Mutating a minibinder against Ribonuclease P protein component 1

This site on Ribonuclease P protein component 1 poses a problem of mixed chemistry. Valine, proline, methionine and isoleucine side chains lie among charged and hydrogen-bonding groups, so a binder has to cover nonpolar surface while leaving polar neighbors with a partner or access to water.

The target sequence is: MITPHNILRHELIGLKVEIVEAKNKAMIGIKGKVVDETRNTLVIEKEDGREVVIPKDIAVFLFQLKGCKVKVDGRLLIGRPEERLKKKIKILYPY

The starting minibinder, 69 residues long, is: MPDLEERNPAAFNVFLNFLLQFPAREIRAFRRGRPSPEQLRFVGPYAREVRAALRYYFGPSEEDEEEEQ

Structure prediction before any mutation:
Amino acid sequence: MITPHNILRHELIGLKVEIVEAKNKAMIGIKGKVVDETRNTLVIEKEDGREVVIPKDIAVFLFQLKGCKVKVDGRLLIGRPEERLKKKIKILYPY
Amino acid sequence: MPDLEERNPAAFNVFLNFLLQFPAREIRAFRRGRPSPEQLRFVGPYAREVRAALRYYFGPSEEDEEEEQ
């Protein structure tokens, strides 16, 4: 089960996502489903079936989970799930 | 690439718009030195900056198939 607590260490393929902040204004508001992930990018399939490649470190993503939404700075998503599992991850909450 | 936006904001903007315009497969072809005429017209004078940014973002771990020595 993916949660706000473990999303940084979880694979992202299959999640619904929206770009809510980006260094390119045209990217803001893009929403769809993550269909692929590289070390530095997400590939999002939009509702019209077109895929876009979004650099992780230039955007903030809003992921739709079961019963909640999680806003994640894409710089925290750098790396594949296997690499994120092995990284020392900054705590998302101060405690 | 964090400083491309500051050093050449026009190229950085073209790079991000290029990612929106073309599907991933065509973006990878461009990175590998196989640009389409449409891609060349789109990036205009910033082809080198766009290719360099693509090398950074598509990194060796995923795009290693052509980098093997």
């Amino acid at each position: 089960m993916i949660t706000p607590h473990n999303i940084l260490r979880h694979e992202l393929i299959g999640l619904k996502v929206e770009i809510v902040e980006a260094k390119n204004k045209a990217m803001i508001g893009i929403k769809g489903k993550v269909v692929d992930e590289t070390r530095n990018t997400l590939v999002i399939e939009k509702e019209d079936g077109r895929e876009v490649v979004i650099p992780k470190d230039i955007a903030v993503f809003l992921f739709q989970l079961k019963g909640c939404k999680v806003k994640v700075d894409g710089r925290l998503l750098i790396g594949r799930p296997e690499e994120r599992l092995k990284k020392k991850i900054k705590i998302l909450y101060p405690y | 690439m964090p400083d491309l936006e500051e050093r050449n904001p026009a190229a950085f903007n073209v790079f991000l718009n290029f990612l929106l315009q073309f599907p991933a497969r065509e973006i990878r072809a461009f990175r590998r030195g196989r640009p389409s005429p449409e891609q060349l017209r789109f990036v205009g004078p910033y082809a080198r900056e766009v290719r360099a940014a693509l090398r950074y973002y598509f990194g060796p771990s995923e795009e290693d198939e052509e980098e093997e020595q």

All structures here are modeled, and every verdict on binding is a prediction drawn from them, not a measurement.

At the start, binder helix 1 lies against target K23, N24, A26, M27 and P55, while helix 4 reaches target T38, N40, T41, V53 and D57. Each variant is made from, and compared with, the best design so far, called the incumbent.

1. What happens with L16->H in helix 1 and F22->M in the following loop? The variant scores far below the incumbent. Binder L16 rests against target K23, N24, M27 and P55, whereas F22 only grazes target E51. The mutant cannot be placed reliably on the target, so its contacts are unknown, and neither mutation can be blamed alone.

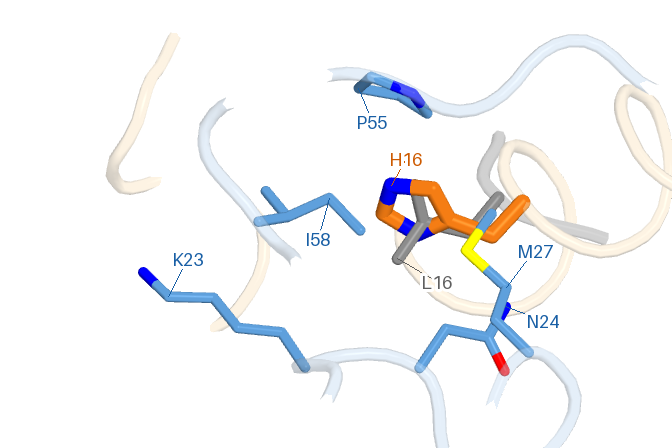
L16->H is shown with the old side chain in gray, the new one in orange, and target K23, N24, M27, P55 and I58 in blue. In every panel, a dashed line is a polar contact in that particular model; the text follows the consensus of the predictions, so the two can differ.

2. How does F12->D in helix 1 fare? It is predicted to be tolerated, and the incumbent stays. The ring's packing against target K23 and I58 gives way to a salt bridge with K23, while binder E5 loses its own bridge to that lysine. One ion pair may simply replace another.

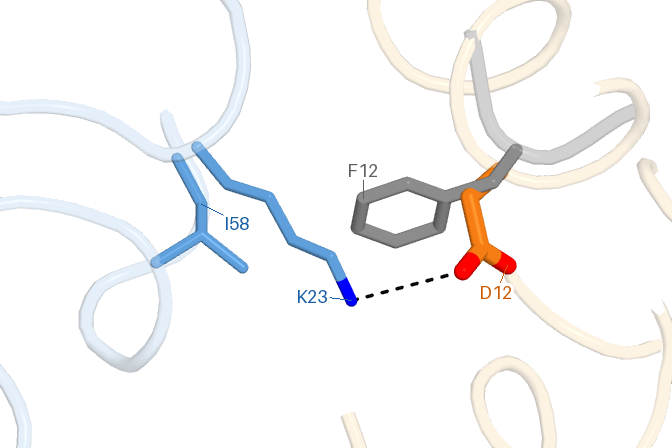
F12->D appears beside target K23 and I58.

3. Does N13->E in helix 1 change predicted binding? The variant scores level with the incumbent and is not kept. The asparagine hydrogen-bonds to target N24, which the glutamate hardly reaches, suggesting that this bond contributes little.

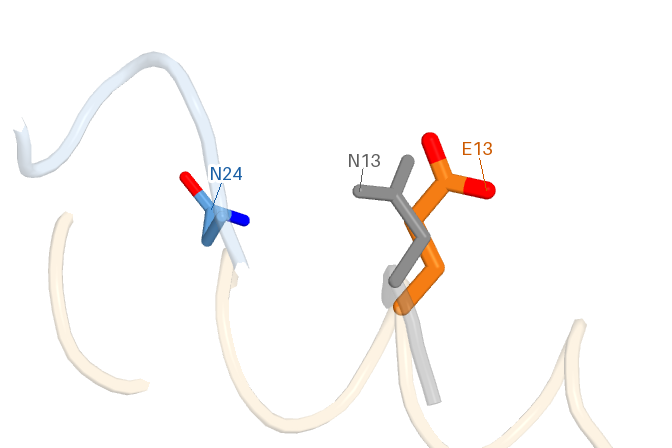
N13->E is drawn with target N24.

4. What does Y57->N do in helix 4? It makes little difference to the score, so tyrosine stays. Binder Y57 lies against target N40, T41, P55 and D57 and hydrogen-bonds to that aspartate, while asparagine only skims the area. The contacts do not explain why so much can be lost so cheaply.

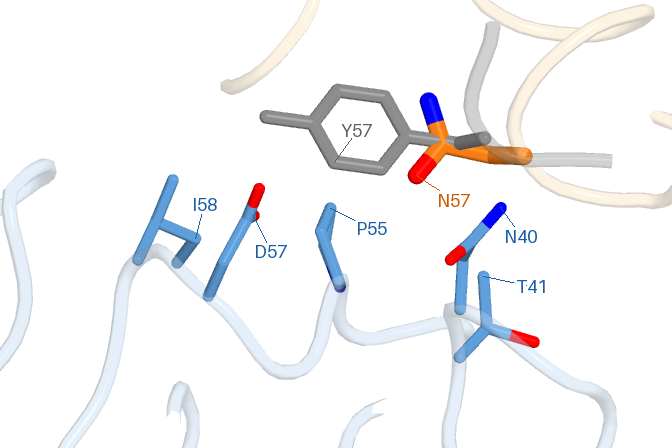
Y57->N is shown among target N40, T41, P55, D57 and I58.

5. How does F58->L in helix 4 compare? It is computed to be favorable, and the variant becomes the incumbent. Phenylalanine contacts target V53, whereas leucine contacts target T41. Elsewhere, binder L19 gains packing with target V53, binder P23 meets target R50, and binder A24 forms a backbone-to-backbone hydrogen bond with target E51. The smaller nonpolar side chain may let the binder settle closer to this target strand.

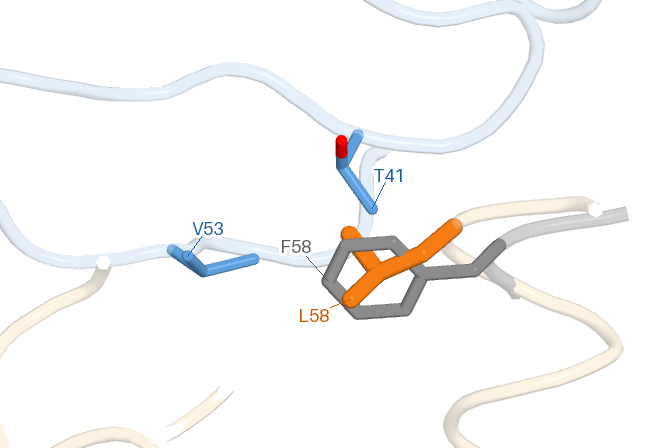
F58->L appears with target T41 and V53.

6. What follows from Y57->K? The mutation is predicted to be tolerated but is not carried forward. Lysine keeps contact with target N40 and replaces the hydrogen bond to target D57 with a salt bridge. That pairing may offset the loss of the ring's other packing, its backbone bond to target T38, and contacts elsewhere with target R50 and V53.

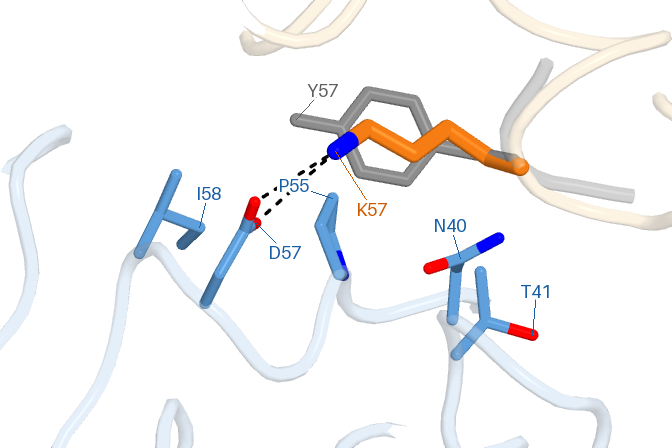
Y57->K is drawn near target N40, T41, P55 and D57.

7. What is the effect of L16->H by itself? It is predicted to weaken binding, so leucine remains. Histidine still meets target N24, M27 and P55 but loses K23, while binder F12 shifts from target I58 to K23. A flat, polar ring probably suits the methionine and proline surface less well than leucine does.

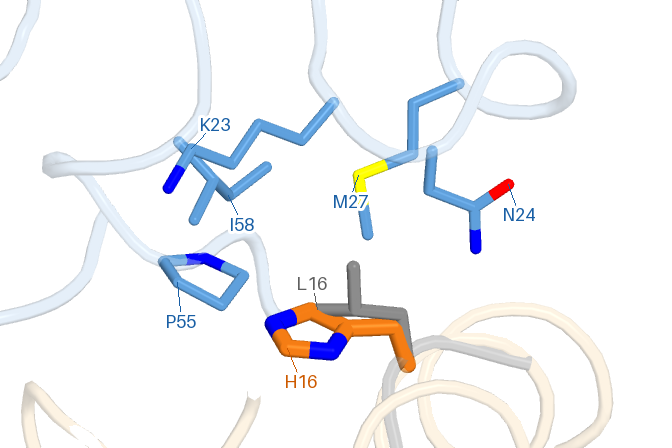
L16->H is shown beside target K23, N24, M27 and P55.

8. Where does a variant with L19->D in helix 1 and Y56->F in helix 4 rank? It is greatly inferior by the score. Binder L19 covers target V53 and P55, and binder Y56 touches target N40 and bonds to it through the backbone. The mutant has no dependable modeled placement. A carboxylate on nonpolar surface is a plausible cause, though the two mutations are not separated.

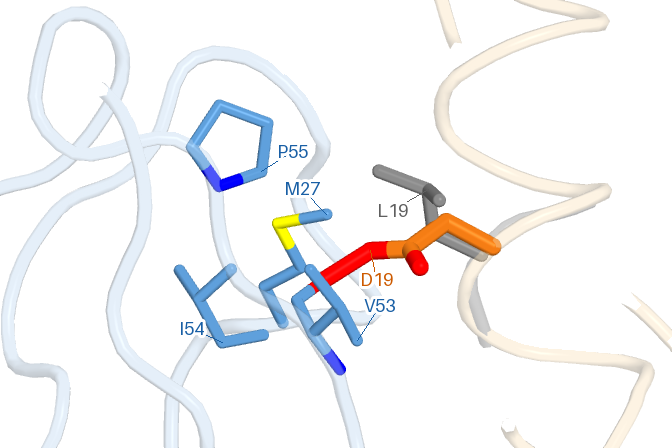
L19->D appears with target M27, V53, I54 and P55.

9. How do Y57->V and L58->A perform together? The pair is computed to be unfavorable. Valine retains only target T41 from the tyrosine's contacts, and alanine leaves T41 and merely brushes target T38. Binder P23 and A24 also lose their hold on target R50 and E51. Shrinking both helix 4 residues may leave too little support for that strand contact.

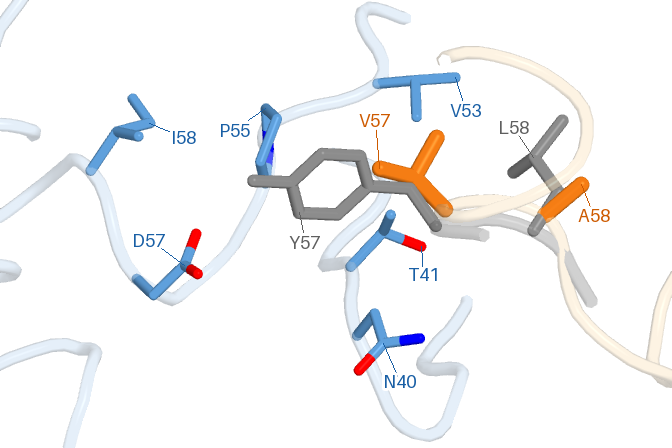
Y57->V and L58->A are drawn with target N40, T41, V53, P55 and D57.

10. What about Y57->M with L58->N? This variant scores below the incumbent. Methionine lies against target T41 and P55 and makes a backbone hydrogen bond to target N40, but asparagine trades the leucine's packing for a faint touch on target T38. The strand contacts gained with F58->L disappear. Earlier tolerance at binder position 57 points toward position 58 as the cause, without proving it.

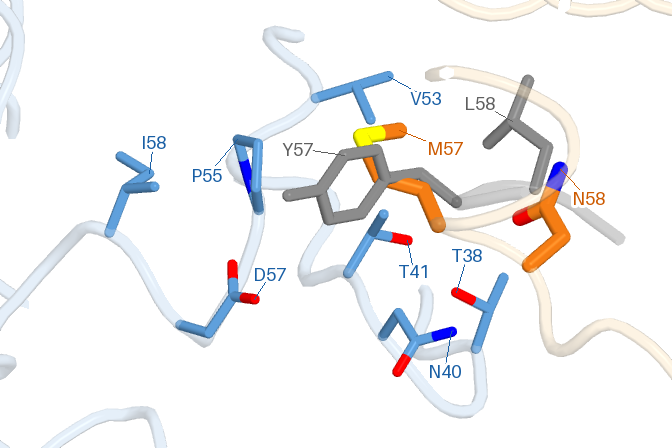
Y57->M and L58->N are shown near target T38, N40, T41, V53 and P55.

11. Do the loop mutations E5->T and P23->Q shift the ranking? They are predicted to be tolerated, with no gain, and neither is kept. Threonine gives up the salt bridge to target K23, while glutamine contacts target R50 as proline does. Binder R28 also loses its bridge to target D36, so these ion pairs appear dispensable.

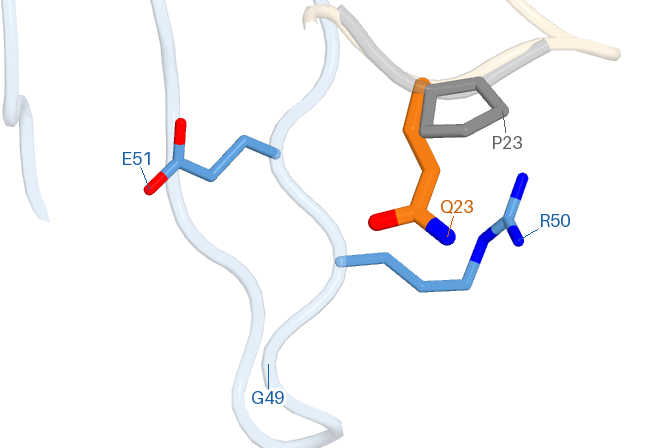
P23->Q appears beside target G49, R50 and E51.

12. What results from I27->V in helix 2 with E65->K in the C-terminal tail? The pair is predicted to strengthen binding, and both mutations enter the incumbent. Binder I27 touches target V53, but the shorter valine has no lasting target contact, nor does either residue at position 65. The contacts do not explain the gain or show which mutation supplies it.

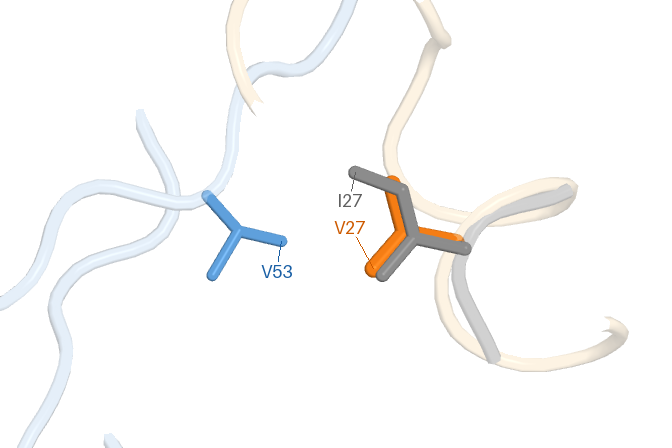
I27->V is drawn with target V53.

13. How does helix 1 respond to L19->F? The mutation is predicted to be damaging and is dropped. Phenylalanine covers target V53 and P55 just as leucine does, and binder F12 gains contact with target K23. Since no contact is lost, the cost may lie in the fit of a larger, more rigid side chain.

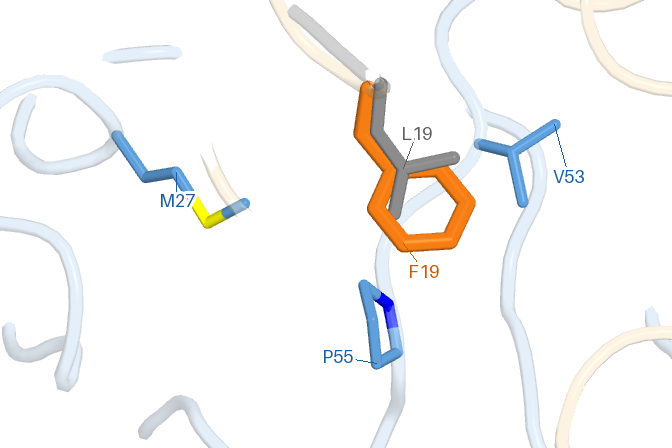
L19->F is shown with target M27, V53 and P55.

14. What does L58->K do? The variant is inferior by the score. In this incumbent, binder L58 only grazes target T41 and V53. Lysine instead brushes target T38, and binder Y56 loses its packing against target N40. Even with little direct contact, leucine may help seat helix 4 in a way that a long, charged side chain does not.

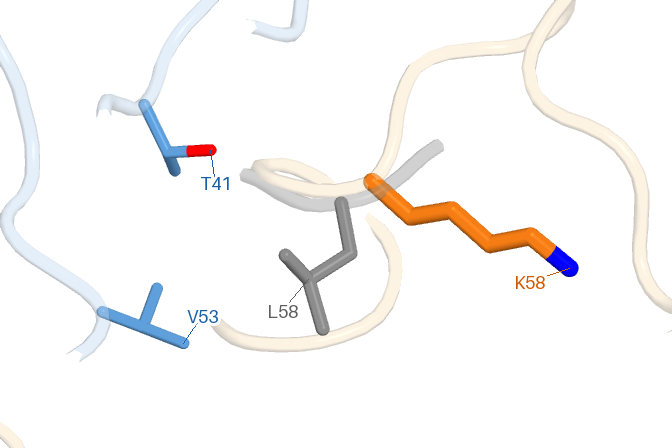
L58->K appears near target T41 and V53.

15. Does M1->G, at the binder's N-terminus, affect the outcome? It is predicted to be advantageous and joins the incumbent. Neither methionine nor glycine makes a persistent contact with the target, so the interface offers no explanation.

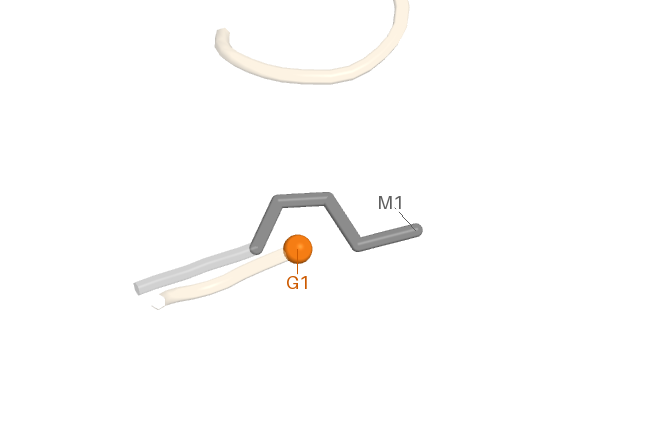
M1->G is shown with no target residue close enough to draw.

16. How does L16->K compare with the incumbent? It is predicted to weaken binding sharply. Leucine here lies against target N24 and M27. Lysine keeps N24, adds a backbone hydrogen bond to it and reaches target I58, but it leaves M27, and binder F12 loses target I58. The new bond apparently cannot repay the lost nonpolar cover and the cost of bringing a charge into the interface.

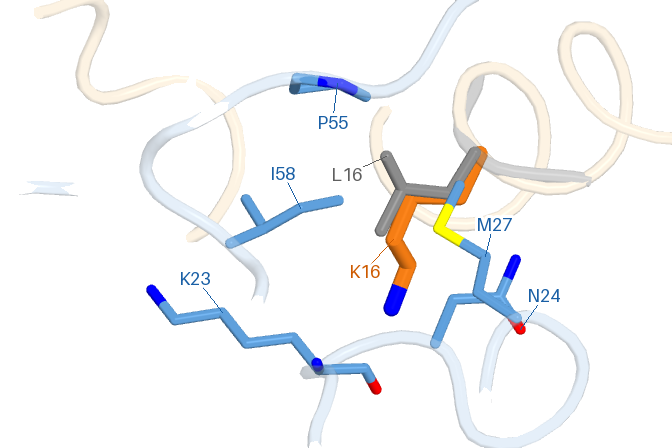
L16->K is drawn among target K23, N24, M27, P55 and I58.

17. What comes of R28->V in helix 2? The variant scores about even with the incumbent, which stays. Arginine forms a salt bridge with target D36, and valine has no stable partner on the target. The bridge may gain little over leaving both charges in water.

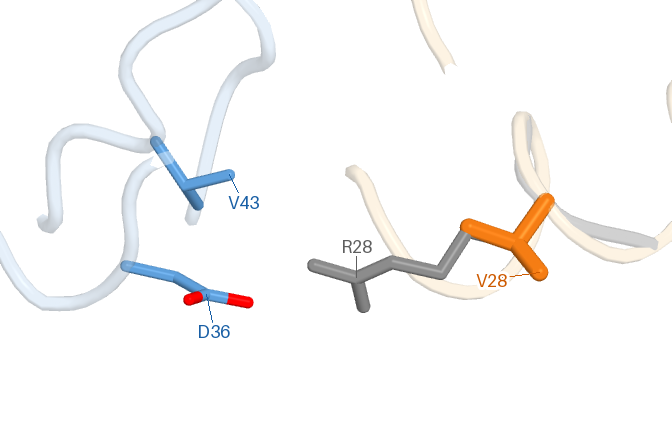
R28->V appears with target D36 and V43.

18. How does L20->Y in helix 1 fare? It is computed to be neutral and is not adopted. Tyrosine keeps the leucine's contacts with target A26 and M27 and extends to target I30, while binder L16 shifts from target M27 to K23. There seems to be room for a ring, with the added contact perhaps offset by its neighbor's shift.

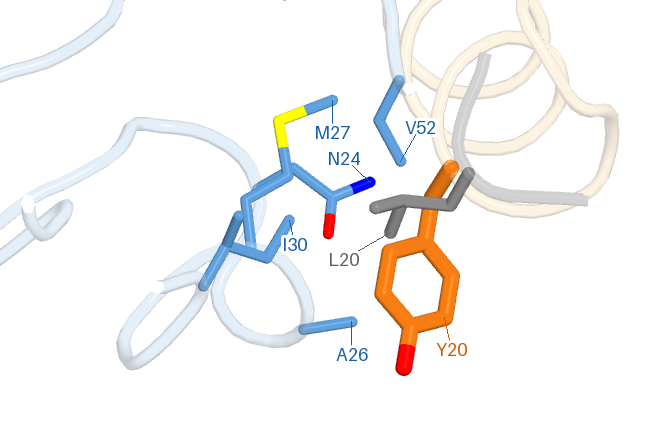
L20->Y is shown beside target A26, M27 and I30.

The best design overall is variant 15, which carries M1->G, I27->V, F58->L and E65->K. It scores far above the start, and its interface is modeled with confidence.

Its sequence is: GPDLEERNPAAFNVFLNFLLQFPAREVRAFRRGRPSPEQLRFVGPYAREVRAALRYYLGPSEEDKEEEQ

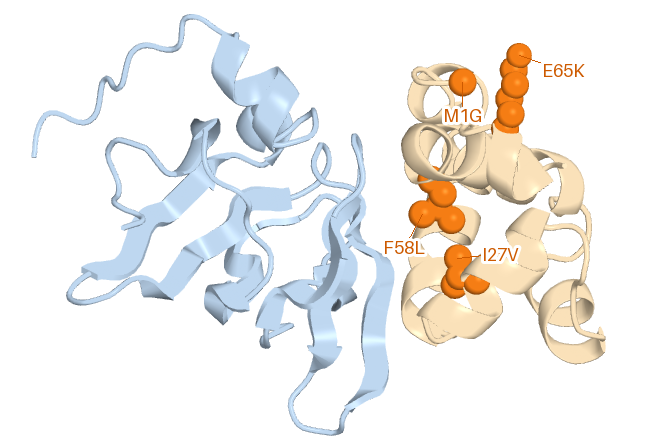
The whole final complex shows the target in pale blue, the binder in pale orange, and the side chains that differ from the start as orange spheres.

What does this target want from a binder? The predictions favor medium-sized aliphatic side chains on its nonpolar surface, with binder L16 against target N24 and M27, and binder L19 over target V53 and P55. They also favor leucine at binder position 58 over phenylalanine or lysine, possibly because it helps the binder sit along the target strand, where binder A24 bonds to the backbone of target E51. Binder position 20 accepts leucine or tyrosine against target A26 and M27.

The polar side-chain contacts of binder E5, N13 and R28 appear replaceable, as do the rings of binder F12 and Y57, although these are not all removed at once. G1 and the pairing of V27 with K65 are favored in the binder for reasons the contacts do not reveal. The predictions argue against histidine or lysine at binder position 16, phenylalanine at 19 and lysine at 58. On the weaker evidence of paired mutations, they also discourage aspartate at 19 and alanine or asparagine at 58.